Scientist: The target is the twitching motility protein PilT from Actinomycetota, possibly just one domain of it: MTYLLDTHALVWALTAPEKLSARAREVITDLGNELAVSAASAWELSTKVRLGKWPEADLLLDGFAAHVRRLRAAPLAISIDDSLAAGRLAWVHRDPFDRMLVAQAASRGITIITMDRAIADYAVSTLW

The starting binder is a nanobody, numbered sequentially along its chain: DVQLVESGGGVVQPGGSLRLSCVASGYSVSSLVVGWYRQAPGKEREKVAHILGKDPTYYADSAKGRFTISRDESKNTVYLQMNSLRPEDTAAYYCRAAIVAERKSYWGQGTLVTVSS

This is the structural model for those sequences.
């Protein structure tokens, strides 16, 4: 099955996978599963580092694509269709990065690995 | 609380080698992202290398092929092996460790490296 990592799950998977939930870790390490990482997560991390909201993430920015490949995760580019879908979501949640992740997952019928209650409460499949 | 202690700095001739050590306490180095940074007089601090919790590494262009970052979990220590040293490598070297997802990071006090003939 294919799973999309949210940004926080991605950070745990890259830096300290033993801190993931048992279920999330089992899914991420199962070679029968496909993992995806959205360009939205790279955008979120670099934005929050620049703004001083997540300065610790600056350690991940250099070599980020190679680190994602080491997880056996496929990079997921943002398309025009993805962008239109994210903007059109019937969801009061304002975070554009979360909206992009949800839109990309919903349009592809894939599950998001996330502990974020706002994402889990929206009509998209999630796992944690 | 995490504490970091650097050591291994000193004076060396061009072409020489040094190994810097960063001993961590209060947390396992296997669960930290650890970076080595340096700051030469009058310059901004710059990252030289980092190692992630599962051992993926990164090197700045200035360090590639000459420096190696590694981890020894039994000693809770991260190393920076510096070979083929040049005068422009002269700087204070700092260890930084982070628990990125928890938004916590720590700096060591630094160790001085001088490369001169």
């Amino acid at each position: 099955m294919t799973y999309l990592l949210d940004t926080h799950a991605l950070v745990w998977a890259l830096t300290a996978p033993e801190k993931l939930s048992a279920r999330a870790r089992e899914v991420i390490t199962d070679l029968g599963n496909e993992l995806a990482v959205s360009a939205a997560s790279a955008w979120e991390l670099s934005t929050k580092v620049r703004l001083g909201k997540w300065p610790e993430a600056d350690l991940l920015l250099d070599g980020f694509a190679a680190h994602v490949r080491r997880l056996r995760a496929a990079p997921l580019a943002i398309s025009i269709d993805d962008s239109l879908a994210a903007g059109r979501l019937a969801w009061v949640h304002r975070d554009p990065f979360d909206r992009m992740l949800v839109a990309q997952a919903a349009s592809r019928g894939i599950t998001i690995i996330t502990m974020d209650r706002a994402i889990a409460d929206y009509a998209v499949s999630t796992l944690w | 609380d995490v504490q970091l202690v650097e050591s291994g700095g000193g004076v060396v001739q061009p072409g020489g080698s040094l190994r810097l050590s960063c001993v961590a306490s209060g947390y396992s180095v296997s669960s930290l992202v650890v970076g080595w940074y340096r700051q030469a007089p009058g310059k901004e601090r710059e990252k030289v290398a980092h190692i992630l919790g599962k051992d993926p590494t990164y090197y700045a262009d200035s360090a590639k092929g000459r420096f190696t970052i590694s981890r020894d979990e039994s000693k809770n220590t991260v190393y920076l092996q510096m070979n083929s040293l040049r005068p422009e490598d002269t700087a204070a070297y700092y260890c930084r460790a982070a628990i990125v997802a928890e938004r916590k990071s720590y700096w060591g006090q630094g160790t001085l490296v001088t490369v001169s003939s």

How does it sit?

Colleague: Every structure and binding effect here is predicted from modelled interfaces, not measured. The site is mostly helical. CDR3 lies against target His8, Trp12 and Trp54, with binder Val100 among several nonpolar side chains. CDR2 reaches target Leu60, His67 and Arg70, while binder Val33 and Tyr37 rest on target Leu59. Binder Lys47 and Arg96 form salt bridges with target Asp62 and Asp58, respectively.

Scientist: What happens with p.Tyr58Gly in CDR2 and p.Lys104Leu in CDR3?

Colleague: Predicted binding is greatly reduced. The tyrosine rests against target Asp62, and glycine has no side chain to replace it. Binder His50 also loses its contacts with target Asp62 and His67. Position 104 only grazes the target either way, so the missing ring is the likelier cause.

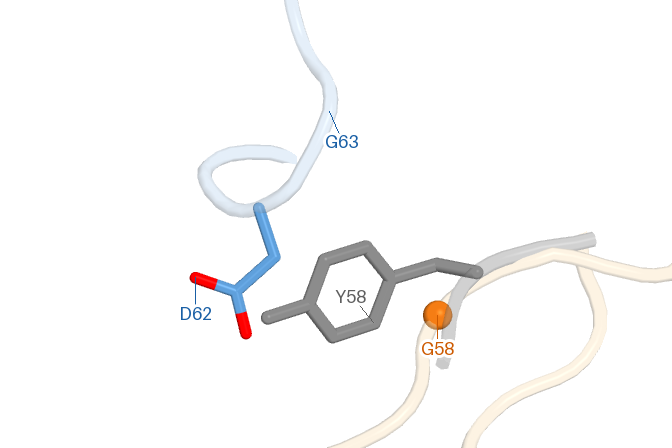
Close-up of p.Tyr58Gly near target Asp62 and Gly63, with the old side chain gray, the new one orange and target residues blue. Throughout, dashed lines are the polar contacts of just the one model drawn; the text goes by what most predictions agree on, which may be fewer bonds.

Scientist: And p.Ile99Leu with p.Arg103Tyr, both in CDR3?

Colleague: The pair is predicted to be tolerated, and the starting design remains the running best. Neither residue at 99 makes lasting contact. Tyr103 still lies on target Trp54, exchanging arginine's hydrogen bond to the backbone of target Lys53 for one to target His8. It also removes a positive charge near target Lys48. These changes may roughly balance.

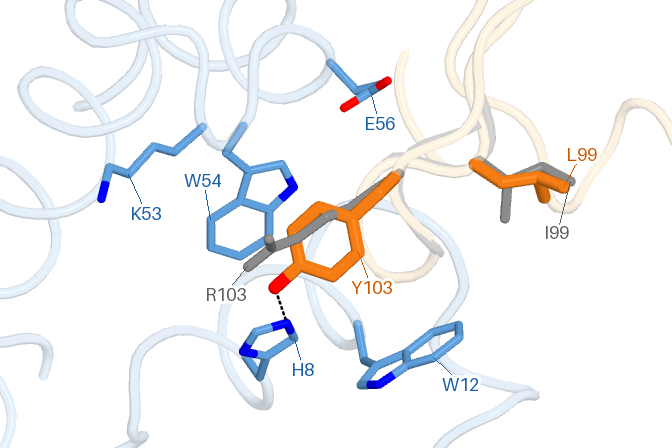
Close-up of p.Arg103Tyr and p.Ile99Leu near target His8, Lys53 and Trp54.

Scientist: What about p.Pro56Lys in CDR2 with p.Arg96Ser in CDR3?

Colleague: This variant is far less likely to bind, by the model, and has no reliable placement. Serine cannot reproduce arginine's salt bridge to target Asp58 or its reach to target Leu59. Lysine puts a positive charge where proline touches the positive target Arg70. Either edit could be responsible.

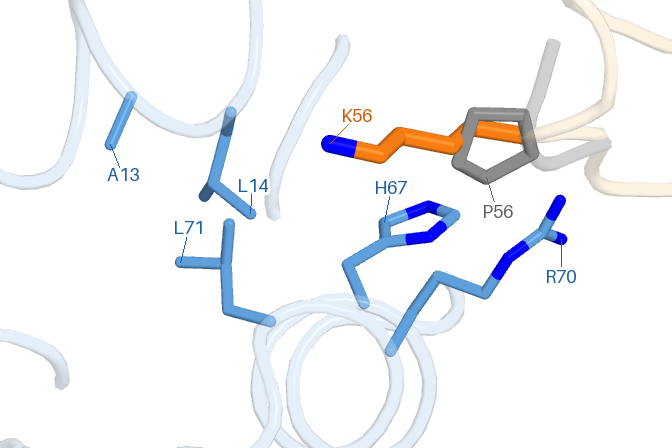
Close-up of p.Pro56Lys, laid onto the earlier design's pose, near target Leu14, His67, Arg70 and Leu71.

Scientist: Take p.Leu52Lys and p.Gly53Ala in CDR2, together with p.Arg103Leu.

Colleague: They are predicted to be severely damaging, leaving the binding position uncertain. Binder Leu52 sits against target Leu60 and His67, where burying a charge would probably be costly. Alanine adds bulk close to target Leu14 and Thr15, and leucine at 103 lacks arginine's hydrogen-bonding side chain. The effects cannot be separated.

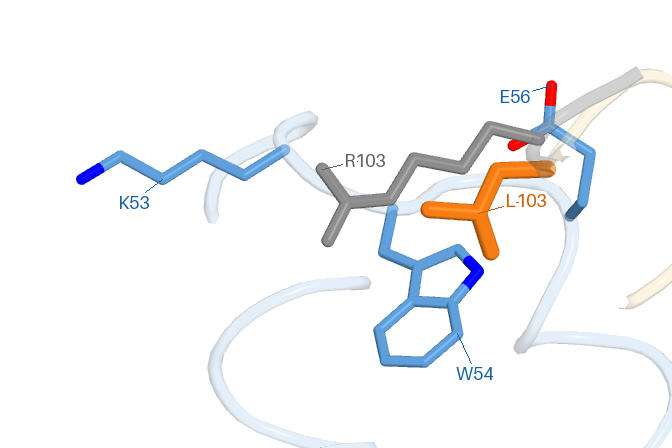
Close-up of p.Arg103Leu, laid onto the earlier design's pose, near target Lys53, Trp54 and Glu56.

Scientist: How do p.His50Gly and p.Tyr58Phe fare in CDR2?

Colleague: They are computed to be unfavorable. Histidine hydrogen-bonds to target His67 and the backbone of target Leu59, and lies against target Asp62. Glycine does none of this. Phe58 keeps the ring contact with target Asp62, which points to the histidine as the main loss. A new salt bridge from binder Asp55 to target Arg70 evidently does not compensate.

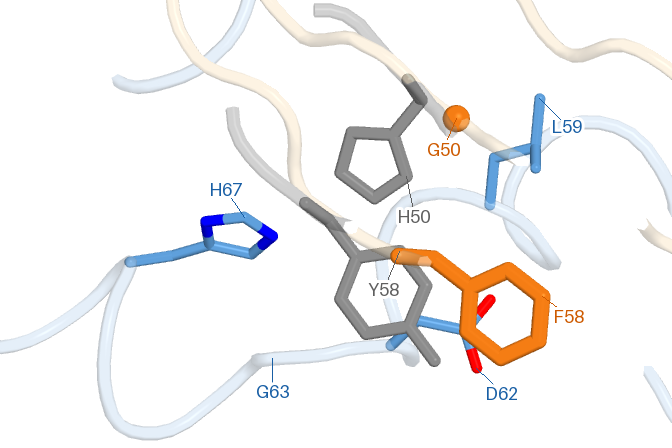
Close-up of p.His50Gly and p.Tyr58Phe near target Leu59, Asp62 and His67.

Scientist: Consider p.Val33Lys in CDR1, with p.Val100Thr and p.Ser105Gly in CDR3.

Colleague: The combination is predicted to be very harmful, and no dependable arrangement emerges. Binder Val33 touches target Thr15 and Leu59, while binder Val100 nestles among target Val11, Thr15, Trp54, Glu56 and Ala57. A charge and a hydroxyl probably suit these largely nonpolar spots poorly. Binder Ser105 is peripheral, though glycine might loosen its loop.

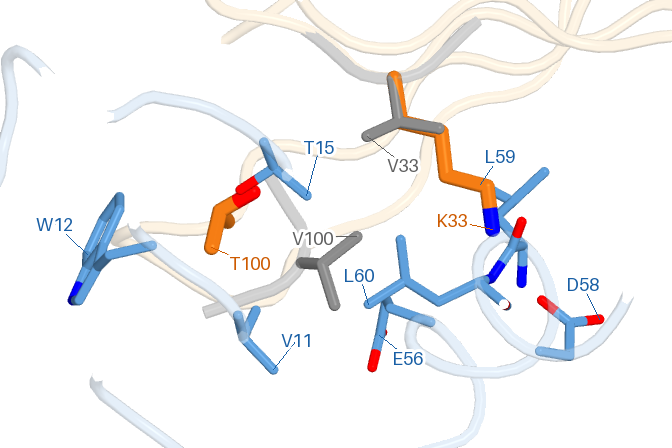
Close-up of p.Val100Thr and p.Val33Lys, laid onto the earlier design's pose, near target Val11, Thr15 and Leu59.

Scientist: What comes of p.Pro56Met with p.Arg103Lys?

Colleague: Predicted binding is improved, and both edits enter the running best. Where proline touches only target Arg70, methionine also reaches target Leu14, His67 and Leu71. Its flexible, nonpolar chain seems well suited to those leucines, and binder Leu52 now meets target Leu14 too. Lys103 stays on target Trp54, without arginine's hydrogen bond or its closeness to target Lys48. Both edits may contribute.

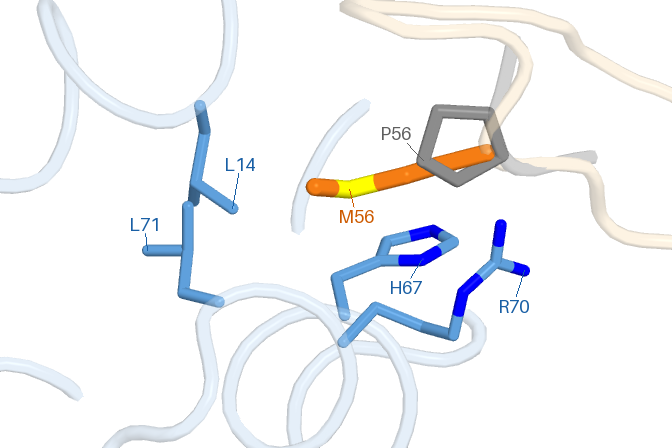
Close-up of p.Pro56Met near target Leu14, His67, Arg70 and Leu71.

Scientist: On that background, what do p.Tyr58Thr and CDR3's p.Ala98Glu do?

Colleague: Predicted binding is sharply reduced, with no trustworthy placement. Threonine removes the ring that covers target Asp62. Binder Ala98 sits just beside target Glu56 and Leu59, so glutamate could bring both crowding and charge repulsion.

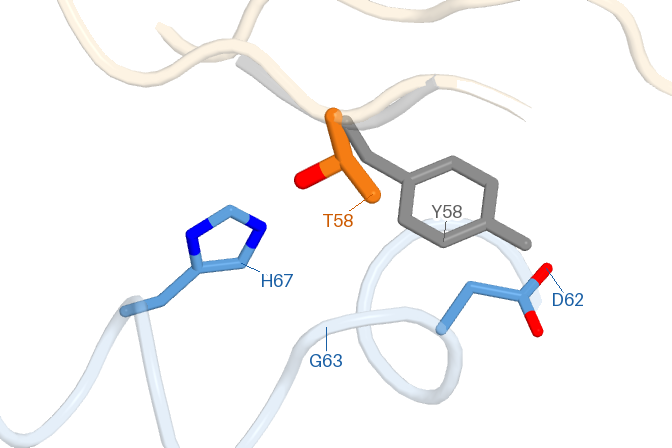
Close-up of p.Tyr58Thr, laid onto the earlier design's pose, near target Asp62, Gly63 and His67.

Scientist: And the CDR3 edits p.Ala101Leu, p.Lys103Arg and p.Lys104Tyr?

Colleague: This variant is less likely to bind, by the model. Leu101 extends alanine's contact with target Trp12 to target His8, Val11 and Trp54. Arg103 regains the hydrogen bond to the backbone of target Lys53, and position 104 stays marginal. Binder Val100 does lose touch with target Leu60, but the contacts do not really explain the decline.

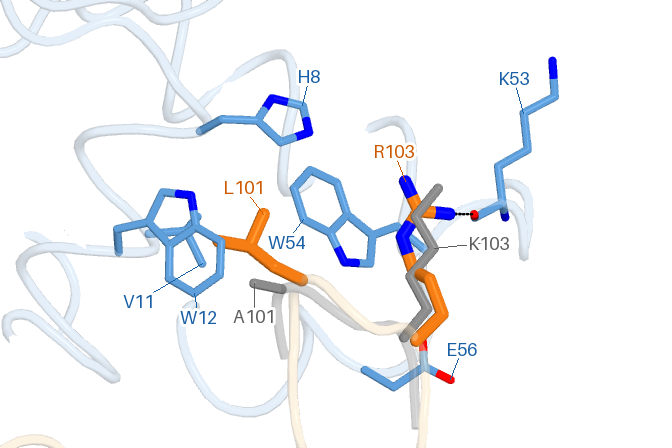
Close-up of p.Ala101Leu and p.Lys103Arg near target His8, Val11, Trp12, Lys53 and Trp54.

Scientist: How about p.Ala98Pro with p.Lys103Gln?

Colleague: Together they are predicted to be harmful. Proline fits more closely than alanine against target Glu56 and Leu59, but glutamine gives up lysine's contact with target Trp54. Binder Tyr37 and His50 also lose, respectively, their packing and hydrogen bond with target Leu59. Uncovering the tryptophan may cost something, as may proline's constraint on the backbone.

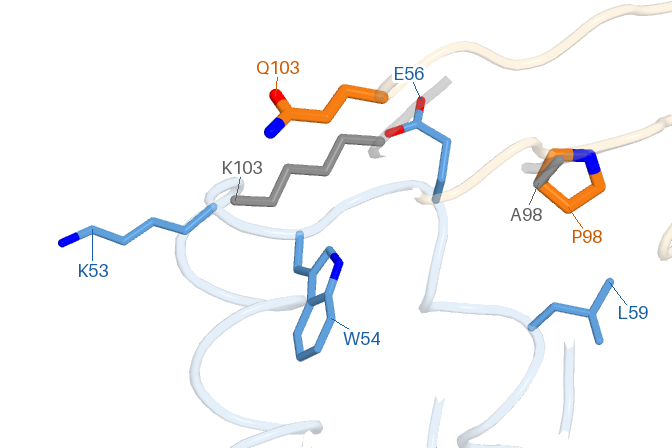
Close-up of p.Ala98Pro and p.Lys103Gln near target Trp54, Glu56 and Leu59.

Scientist: What is the effect of p.Ser30Lys in CDR1 with p.Tyr58Trp?

Colleague: The pair is predicted to be advantageous and joins the running best. Tryptophan keeps tyrosine's contact with target Asp62 and offers a broader ring. Binder Lys47 now packs on that aspartate too, and the backbone of binder Lys54 hydrogen-bonds to target Arg70. Position 30 remains at the rim, though lysine brings a positive charge near target Glu18. Either the ring or the charge could help.

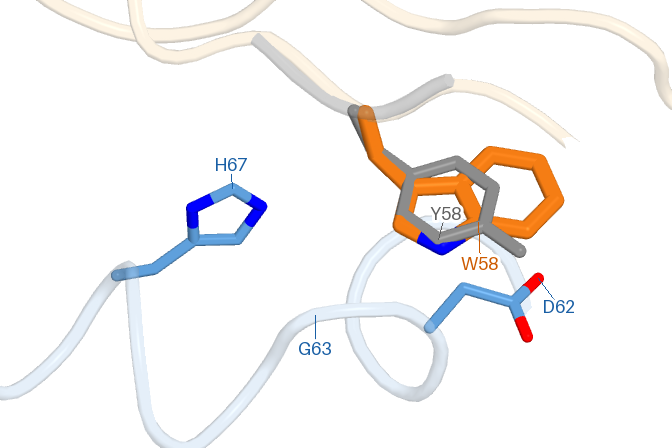
Close-up of p.Tyr58Trp near target Asp62, Gly63 and His67.

Scientist: Then what of p.Lys30Arg, p.Gly53Pro and p.Ser105Phe?

Colleague: They are computed to be strongly unfavorable. Arg30 makes no lasting contact. Pro53 presses on target Thr15, and Phe105 on target Pro55 and Glu56, where the old residues only brush the surface. However, binder Leu52, Met56 and Arg96 lose target Leu14, Leu71 and Leu59, respectively. Proline may distort a CDR2 turn that needs glycine, which would also fit the earlier alanine variant.

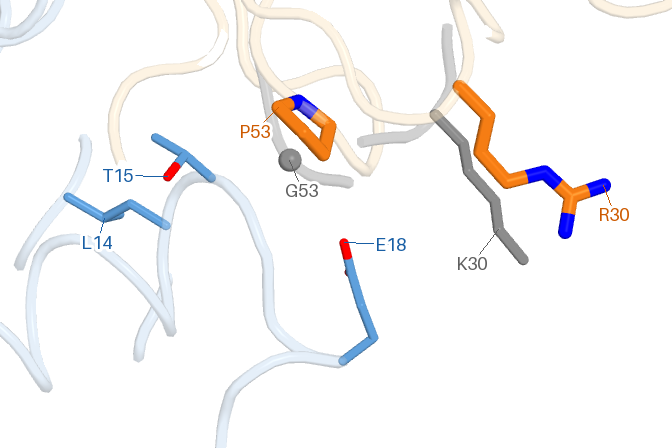
Close-up of p.Gly53Pro and p.Lys30Arg near target Leu14, Thr15 and Glu18.

Scientist: What about p.Tyr27Gln in CDR1 with p.His50Asn?

Colleague: These edits are predicted to be highly damaging. Glutamine loses tyrosine's hydrogen bond to target Lys19. Asparagine preserves the bond to the backbone of target Leu59, but not histidine's contacts with target Asp62 and His67. Binder Met56 also slips off target Leu71. Alongside the glycine variant, this suggests that the histidine ring matters, although Tyr27 may too.

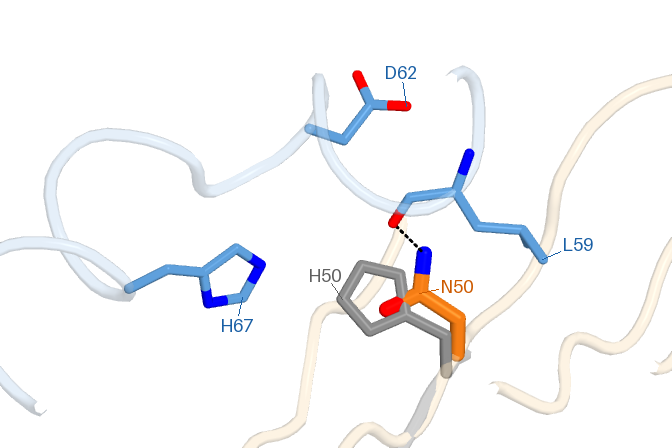
Close-up of p.His50Asn near target Leu59, Asp62 and His67.

Scientist: And p.Ser31Tyr in CDR1 with p.Lys104His?

Colleague: Predicted binding is essentially unchanged, and neither edit is kept. Tyrosine trades serine's hydrogen bond to target Glu18 for packing against target Ala16, Glu18 and Lys19. Position 104 still just skims target Glu56, while binder Met56 loses target Leu71. This edge of the site seems to accept either a small polar group or a ring.

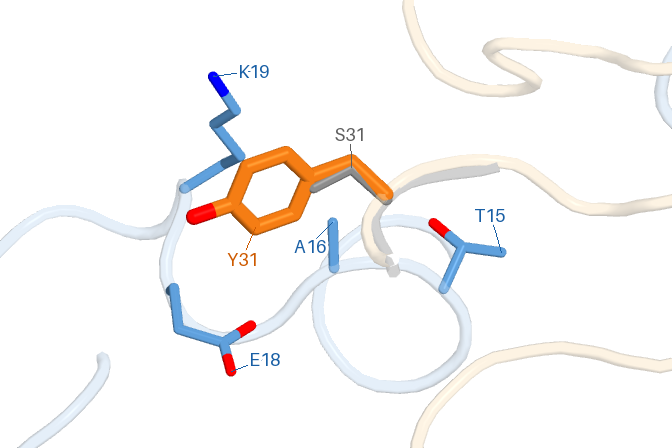
Close-up of p.Ser31Tyr near target Ala16, Glu18 and Lys19.

Scientist: How do p.Lys54Asn and p.Asp55Gly in CDR2 fare with p.Ala101Met?

Colleague: The variant is more likely to bind, by the model, and becomes the running best. In place of lysine's backbone bond to target Arg70, Asn54 hydrogen-bonds to the backbones of target Ala13 and Leu14 and packs against target Leu14 and Pro17. Binder Thr57 takes over the bond to that arginine. Gly55 drops aspartate's slight contact with it, but may help the loop turn.

Met101 spreads beyond target Trp12 to target His8, Val11 and Trp54. Leucine reaches the same residues in a variant with reduced predicted binding, so that coverage alone cannot be credited.

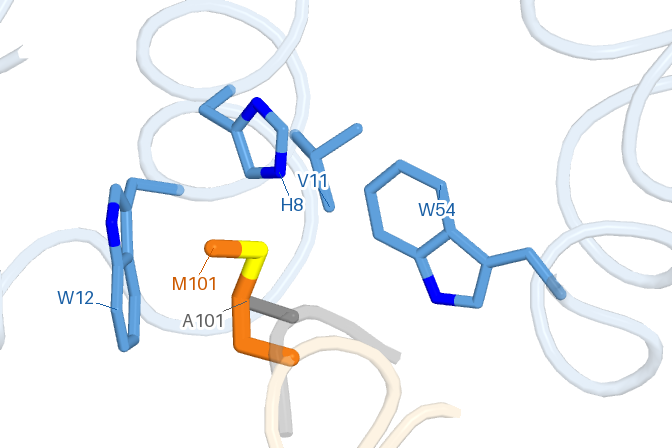
Close-up of p.Ala101Met near target His8, Val11, Trp12 and Trp54.

Scientist: What happens with p.Leu32Met in CDR1 and p.Ser105Thr?

Colleague: They are predicted to be harmless, but the running best stands. Before and after, position 32 only grazes target Thr15, and position 105 target Glu56. Such conservative edits at the margin probably give the target little to distinguish.

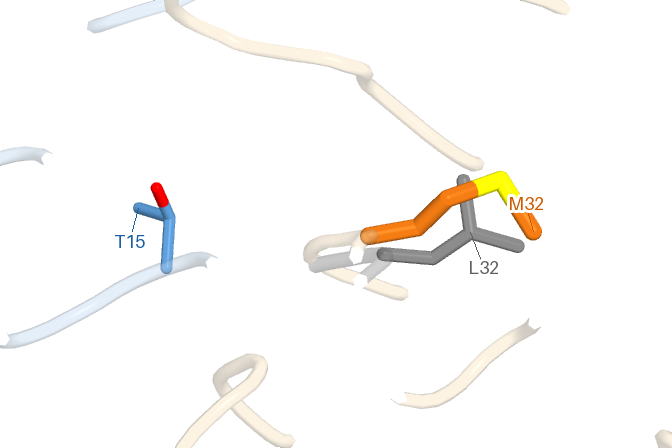
Close-up of p.Leu32Met near target Thr15.

Scientist: And p.Leu52Tyr with p.Val100Ile?

Colleague: Predicted binding is reduced. Tyr52 keeps target Leu60 and His67 but leaves target Leu14, instead touching target Leu59 and hydrogen-bonding to its backbone. Ile100 exchanges target Ala57 for target Glu56 and Leu59. Meanwhile, binder Lys47 and His50 lose their bonds to that same backbone, and binder Tyr37 loses its contact there. The larger side chains may crowd an already well-fitted region.

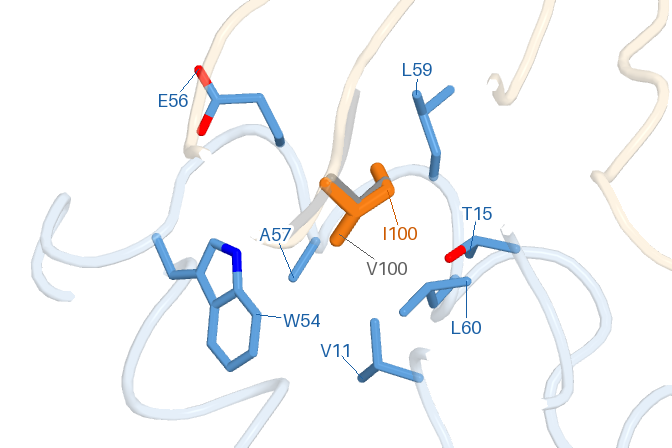
Close-up of p.Val100Ile near target Val11, Thr15, Trp54, Ala57 and Leu59.

Scientist: Which design is best overall?

Colleague: The one carrying p.Ser30Lys, p.Lys54Asn, p.Asp55Gly, p.Pro56Met, p.Tyr58Trp, p.Ala101Met and p.Arg103Lys. Its predicted binding is greatly improved over the start, and its interface is modelled with confidence.

Its sequence is: DVQLVESGGGVVQPGGSLRLSCVASGYSVKSLVVGWYRQAPGKEREKVAHILGNGMTWYADSAKGRFTISRDESKNTVYLQMNSLRPEDTAAYYCRAAIVMEKKSYWGQGTLVTVSS

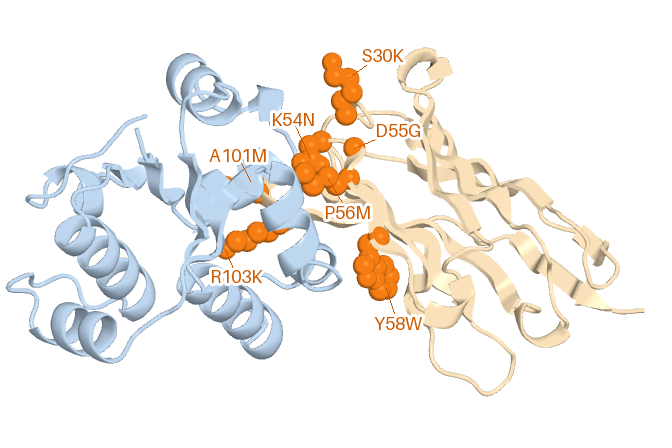
The whole final complex, with the target pale blue, the binder pale orange and side chains that differ from the start as orange spheres.

Scientist: So what does this target want from a binder?

Colleague: The predictions favor nonpolar side chains of the right size over its hydrophobic patches. Binder Val100 and Met101 cover the region around target Val11, Trp12 and Trp54, with Lys103 alongside. Binder Leu52 and Met56 cover target Leu60, His67 and Leu71, and binder Val33 and Tyr37 rest on target Leu59.

Around these, they favor His50 for hydrogen bonding, a large aromatic at 58 over target Asp62, and Gly53 and Asn54 against the target backbone near Leu14. Binder Lys47 and Arg96 supply positive partners for the target's aspartates. Binder positions 31, 32 and 99 appear more forgiving.

Because the edits come in groups, the warnings are inferences. The predictions argue against charges at binder positions 33, 52, 56 and 98, small residues at 50, 58 and 96, replacing Gly53, and adding polarity at 100 or bulk at 52 and 100. Extra contacts at one position seem to be worth little if its neighbors are pushed out of place.